The target was hypoxanthine phosphoribosyltransferase from Bacteroidota.

Target sequence: MSQATISLHHKEFTPYLTEAELAAAVRRVAQQLSADYAGKIPLFVAVLNGSFMFAADLMKEVSIDCEISFIRVASYQGTSSTGQVKEILGLQDAVEGRHVVILEDIVDTGHTMQMLLQQLGAQNPASLEVATFLIKPDALEVPLSIKYQGVAIPNKFVVGYGLDYDGLGRNYRDLYQAV

Starting binder sequence: QPPLELTDEDRADLRAFEATVQRMANAARAGAPEDDPALRITDAELQRFQDFNRRFDERYRRQ

Predicted complex (target, then binder):
């Protein structure tokens, strides 16, 4: 009958994409990456915490030699002239000369991705692209060209598959969407 | 402004997550069947990931 809704922090979420549908989207992205990066040994730079499930499943499905590094992005208050500052934490691998693909769970406003493209691009990779599992095209506030996209979704909160709402919901195997 | 820093525990956790994903990828490339445990994140690995997130969020609250 109807699939169960869940409640997280007094917000209701209904089933949106099944585990099978998520897996199919990951396989499609993995096939594209495997074809485009054959022989290039790409470095995947996965943005935690939400990309963990996507990165793990993607790495199982790509058919090429590749490497992965996990990072976090932290925000802190800068000066009045700089405002809020974002920093990449955890990147230990040299990016120069590498074929880099940034992995994200979701791109919504695009500001974090724009900063990552700028900061990683300044380190002179051989190539730099983005693979995002989810994108909210209607939420974008900056122009971005994202070559590898799993699923375009409406501008609503989602949980599951590594995505949380205020700390909860990451461990659901299906994707749920806020009502 | 000084950059935020990862602790030694944070860096060890990041390396562990990389190792987890590399194990799964290696098993898949070696032709492991779909039900092979090597293709899955263990409960302990998932707990480690959840602990890292809680610890990081507590230390580096939105600013």
């Amino acid at each position: 009958m109807s699939q169960a809704t869940i409640s997280l922090h007094h917000k209701e979420f209904t089933p949106y994409l099944t585990e099978a549908e998520l897996a199919a989207a990951v396989r499609r992205v993995a096939q594209q990456l495997s074809a485009d990066y054959a022989g290039k040994i790409p470095l995947f730079v996965a943005v935690l915490n939400g990309s963990f499930m996507f990165a793990a499943d993607l790495m199982k499905e790509v058919s090429i030699d590749c490497e992965i590094s996990f990072i976090r992005v932290a925000s802190y208050q800068g000066t009045s002239s700089t405002g809020q500052v974002k920093e990449i934490l955890g990147l230990q691998d040299a990016v120069e000369g590498r074929h880099v693909v940034i992995l994200e769970d979701i791109v919504d406003t695009g500001h974090t991705m724009q900063m990552l493209l700028q900061q990683l691009g300044a380190q002179n990779p051989a190539s730099l692209e983005v693979a995002t599992f989810l994108i909210k095209p209607d939420a974008l506030e900056v122009p971005l060209s994202i070559k590898y996209q799993g699923v375009a979704i409406p501008n609503k909160f989602v949980v599951g598959y590594g995505l949380d709402y205020d700390g909860l919901g990451r461990n659901y195997r299906d994707l749920y969407q806020a009502v | 402004q000084p950059p935020l820093e990862l602790t030694d525990e944070d860096r060890a956790d990041l390396r562990a997550f990389e190792a987890t994903v590399q194990r799964m990828a290696n098993a898949a490339r070696a032709g492991a069947p779909e039900d092979d445990p090597a293709l899955r994140i263990t409960d302990a690995e998932l707990q480690r990931f959840q602990d890292f997130n809680r610890r990081f969020d507590e230390r580096y609250r939105r600013q």

All structures and binding changes reported here were predicted, not measured.

## Step 1: E18->D

Binder E18, in helix 1, lay against target S69 and F70 and hydrogen-bonded to the F70 backbone. In the E18->D variant, predicted recognition of the target was poorer, and the starting design remained the baseline. D18 kept the hydrogen bond but lost the packing, although binder L14 gained contact with F70. Aspartate, shorter by a methylene, probably covered too little of this strand.

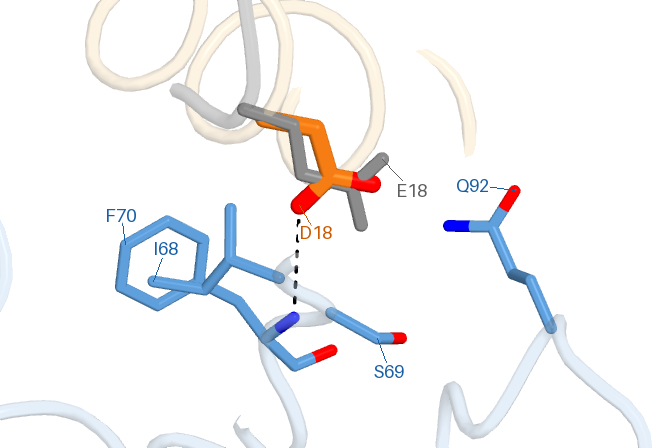
E18->D beside target I68, S69, F70 and Q92, with the old side chain gray, the new one orange and target residues blue. Dashes in these pictures mark polar contacts in a single prediction; the text goes by what most predictions agree on, which may be fewer bonds.

## Step 2: R11->W

Binder R11, in helix 1, only grazed target Q92. The modelled interaction between the target and the R11->W variant was essentially unaffected, so R11 was kept. W11 rested against target G90 and Q92, but this loop may offer too little nonpolar surface to reward a large ring.

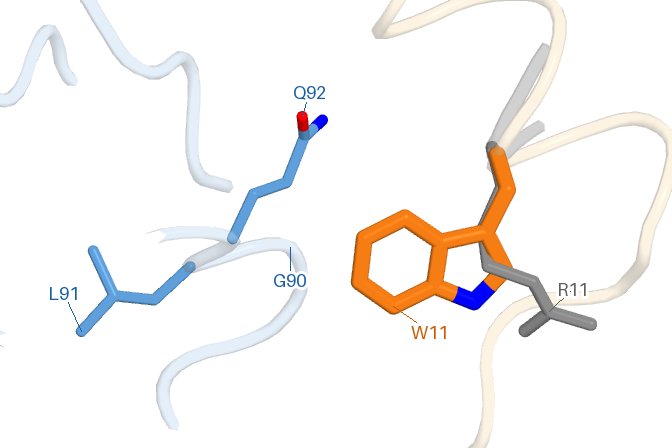
R11->W with target G90, L91 and Q92.

## Step 3: V21->I

Binder V21, in helix 1, sat in a hydrophobic patch formed by target A56, M59, I68 and F70. With V21->I in the binder, the predicted binding verdict was steady, and the baseline stood. I21 retained those contacts and also reached target F52. Valine apparently filled the site well enough already.

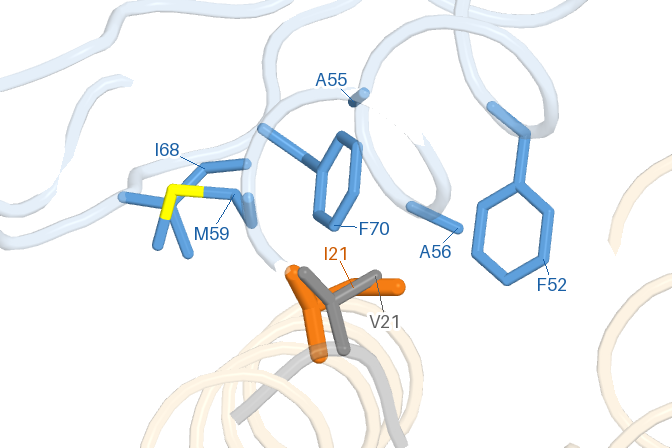
V21->I among target F52, A55, A56, M59, I68 and F70.

## Step 4: L46->F

Binder L46, in helix 2, made no lasting contact with the target. For the L46->F variant, the interface was predicted to bind better, and this design became the baseline. F46 lay against target R170 and N171, while binder F49 lost contact with target L48. The larger ring probably bridged a gap to this loop, where flat guanidinium and amide groups can suit an aromatic face.

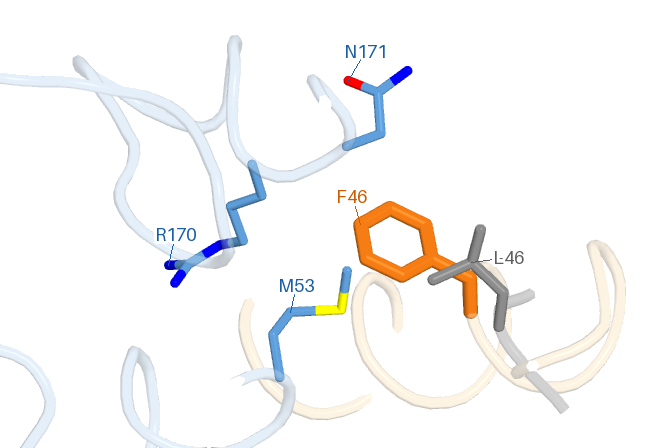
L46->F near target M53, R170 and N171.

## Step 5: F46->L and N53->D

Both replacements were in binder helix 2, where F46 contacted target R170 and N171 and N53 touched target N49. The computed call for the pair was that binding went down, and neither was retained. D53 hydrogen-bonded to N49 and formed a salt bridge with R170, but L46 had no stable contact, and binder L39 lost its packing and backbone hydrogen bond with target K60. Given step 4, removing the ring could explain the decline, leaving the effect of D53 itself unresolved.

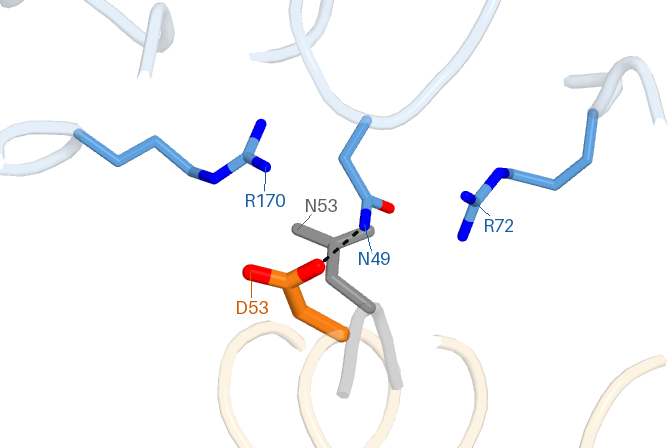
N53->D with target N49, R72 and R170.

## Step 6: R15->W

Binder R15, in helix 1, made marginal contact with target Q92. The predicted binding call for R15->W was no appreciable change, and the baseline was kept. W15 hydrogen-bonded to Q92. A bond at the rim probably added little because water can satisfy the same groups.

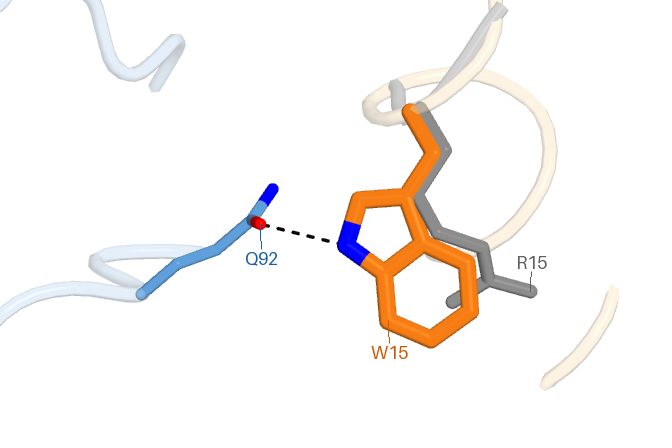
R15->W beside target Q92.

## Step 7: L4->Y

Binder L4, in the N-terminal loop, contacted target A74 and Y76. In the L4->Y variant, predicted recognition was intact but no better, so L4 stayed. Y4 leaned on target L89 instead, apparently trading one hydrophobic contact site for another of similar value.

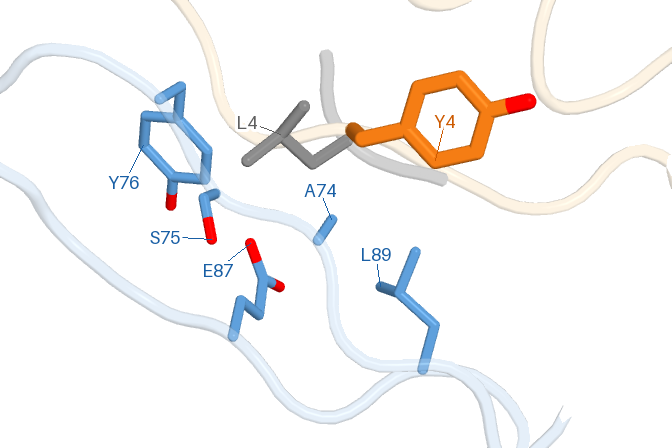
L4->Y with target A74, S75, Y76, E87 and L89.

## Step 8: F56->L

Binder F56, in helix 2, rested on target R72 and L89. The modelled interaction between the target and the F56->L variant suffered, and the replacement was dropped. L56 scarcely reached either residue, and the binder shifted. It gained contacts with target I88, Q92 and F70, while binder L4, F17 and V21 lost target Y76, L48 and F70, respectively. The ring probably helped seat the binder by spanning R72 and L89.

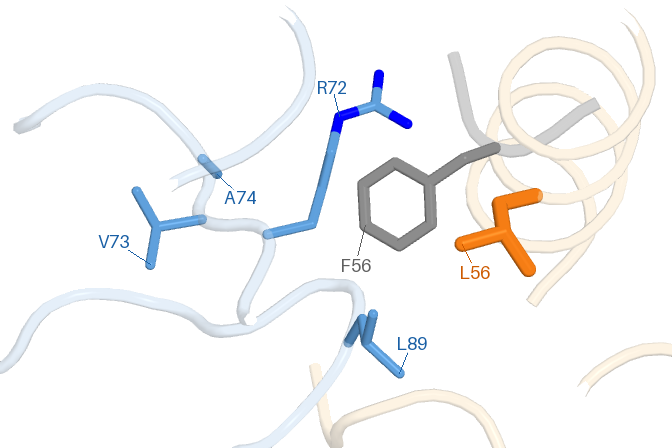
F56->L with target R72, V73, A74 and L89.

## Step 9: F56->Q

The same binder phenylalanine, against target R72 and L89, was next exchanged for glutamine. The predicted verdict for F56->Q was worsened binding, so F56 remained. Q56 touched R72 but not L89. The salt bridge from binder D57 to R72 disappeared, as did packing between binder L39 and target K60. Together with step 8, this suggested that neither a smaller hydrophobe nor a flexible polar chain could stand in for the ring.

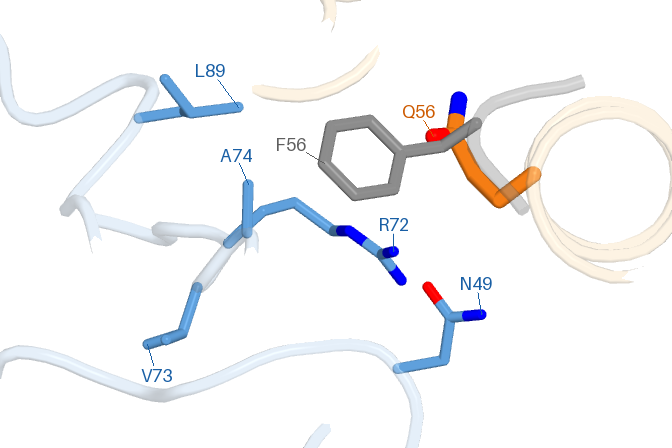
F56->Q with target N49, R72, V73, A74 and L89.

## Step 10: R15->S and F52->Y

Binder R15 brushed target Q92, and binder F52, in helix 2, contacted target L48 and R72. For the double variant, the interface was predicted to bind about the same, and neither replacement was adopted. S15 made no persistent contact and Y52 only skimmed L48 and R72, while binder T20 gained contact with target F52. These changes may have offset each other, or each may have mattered little.

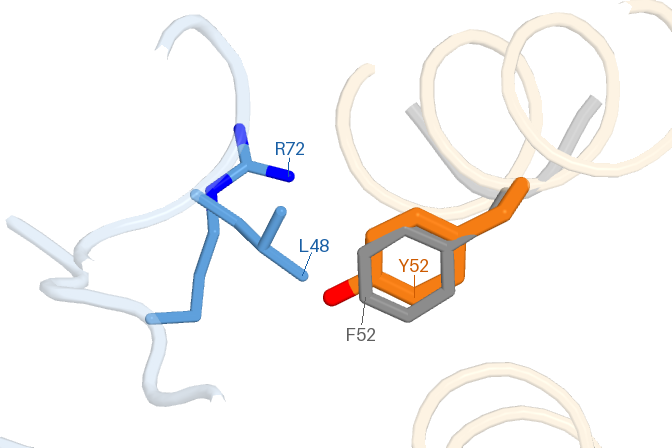
Binder F52->Y with target L48 and R72.

## Step 11: L4->F and F49->Y

Binder L4 contacted target A74 and Y76, while binder F49, in helix 2, lay against target N49, F52 and R170. The computed call for this pair was that binding went up, and both joined F46 in the new baseline.

F4 contacted A74 and L89. Y49 preserved the ring's packing and added hydrogen bonds to R170 and the N49 backbone. Elsewhere, binder P3 reached target Y76, binder T20 reached target F52, and binder Y60 hydrogen-bonded to the target S75 backbone. A hydroxyl plausibly suited the polar edge of the site around Y49, but neither replacement was tested alone, so the gain belonged to the pair.

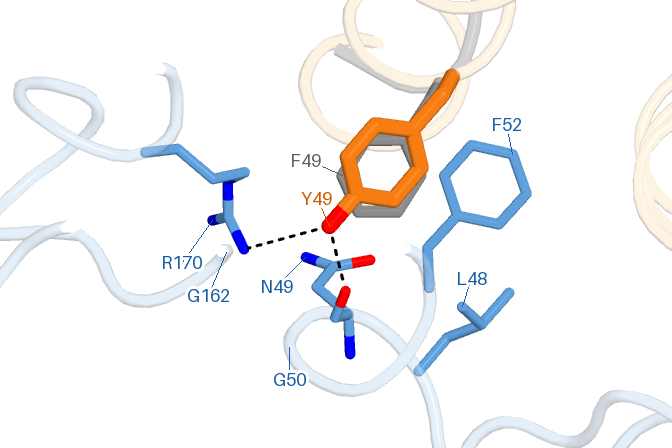
F49->Y among target L48, N49, G50, F52, G162 and R170.

## Step 12: R15->S

Binder R15, still at the fringe of target Q92, was this time replaced alone. The predicted binding call for R15->S was no real change, and the baseline held. S15 had no regular target partner, and binder P3 lost contact with target Y76. The similar results for arginine, tryptophan and serine implied that position 15 contributed little.

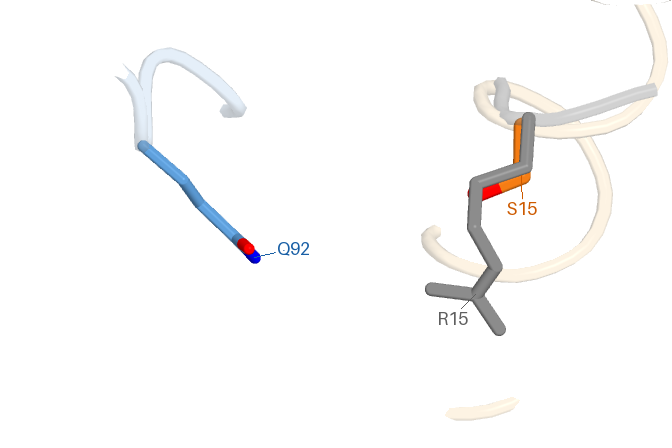
R15->S near target Q92.

## Step 13: D10->E

Binder D10, in helix 1, had no consistent target contact. In the D10->E variant, predicted recognition was better, and E10 entered the baseline. E10 also stayed clear of the target, but binder L14 now met target F70, binder V21 met target F52, and binder Q63 hydrogen-bonded to the target S75 backbone. No direct contact explained the gain. Glutamate favors helices more than aspartate does, so an indirect effect on helix 1 was possible.

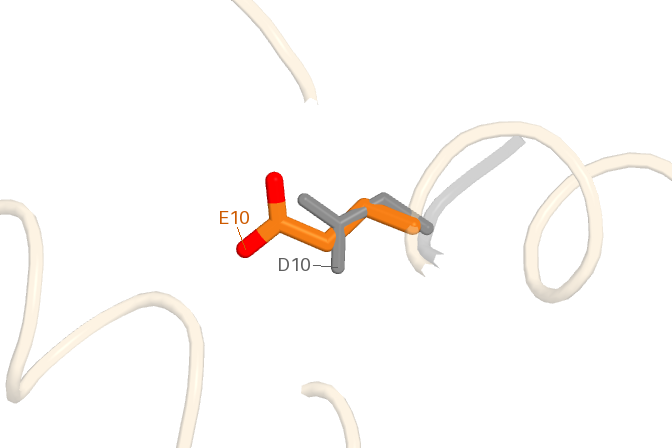
D10->E, with no target residue close enough to be drawn.

## Step 14: Y49->F and N53->Y

Binder Y49 contacted target N49, F52 and R170 and hydrogen-bonded to the N49 backbone. Binder N53 also touched and hydrogen-bonded to N49. The modelled interaction between the target and this double variant suffered severely, and both replacements were discarded.

F49 kept its packing with target N49 and F52 but lost the hydrogen bond and the R170 contact. Y53 lay against target N49, G167 and R170, hydrogen-bonding to the G167 backbone instead of N49. Binder T20, M24 and L39 lost contact with target F52, A56 and K60, respectively. Lost bonding to N49 and a bulky ring displacing the binder were both plausible causes, which this step could not separate.

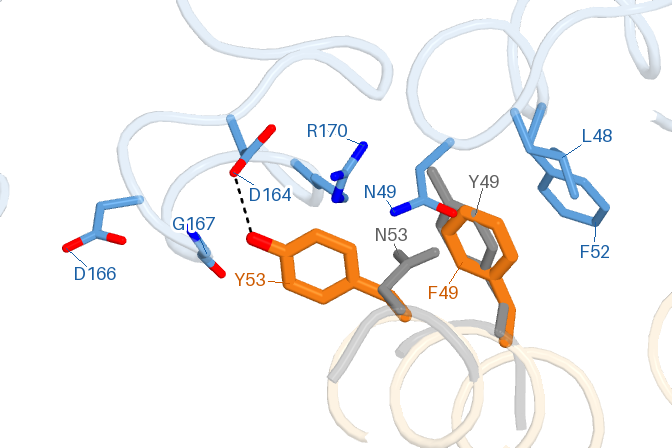
Y49->F and N53->Y with target L48, N49, F52, D164, D166, G167 and R170.

## Step 15: V21->I

The replacement from step 3 was repeated on the current baseline, where binder V21 contacted target F52 as well as A56, M59, I68 and F70. This time the predicted verdict for V21->I was worsened binding, and V21 was kept. Both I21 and binder T20 lost contact with target F52, although binder R15 gained packing and a hydrogen bond with target Q92. The intervening replacements may have seated helix 1 more snugly, leaving less room for a methyl group that had earlier been tolerated.

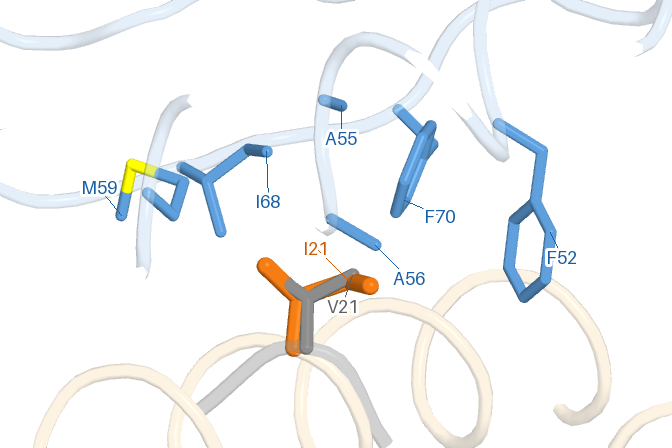
V21->I on the later baseline, among target F52, A55, A56, M59, I68 and F70.

## Final design and target preferences

The best design was the baseline from step 13, carrying L4->F, D10->E, L46->F and F49->Y. Its interface was modelled with confidence, and its predicted binding was far better than that of the starting design.

Final binder sequence: QPPFELTDEERADLRAFEATVQRMANAARAGAPEDDPALRITDAEFQRYQDFNRRFDERYRRQ

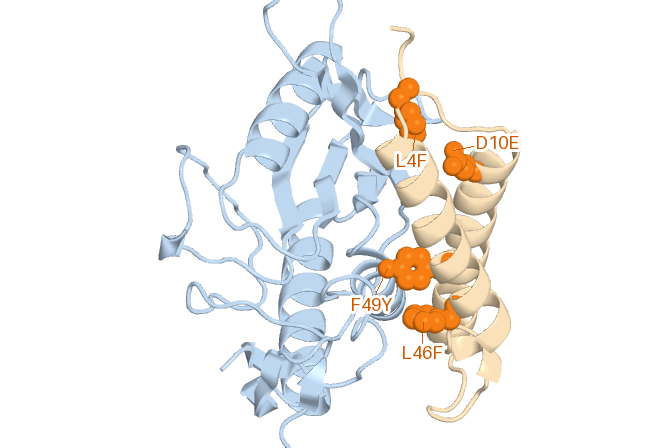
The final complex, with the target pale blue, the binder pale orange and side chains that differ from the start as orange spheres.

The predictions favored a binder whose helix 1 covered the hydrophobic patch around target F52, A56, M59, I68 and F70. Binder F17, M24 and A25 contributed there but were never varied. Compact valine suited binder position 21, and glutamate at 18 provided both packing and a hydrogen bond to the target F70 backbone.

In helix 2, the predictions favored phenylalanine at 56 across target R72 and L89, and phenylalanine at 46 against the loop bearing target R170 and N171. The best design also placed Y49 and N53 in hydrogen bonds with target N49, and F4 against target A74 and L89, although the evidence for these came from paired replacements. Glutamate was preferred to aspartate at binder position 10 without touching the target.

The predictions argued against shortening E18, removing the ring at 46 or 56, combining Y49->F with N53->Y, and enlarging V21 in the final design. Added contacts from binder positions 11 and 15 to the rim near target Q92 brought no predicted benefit.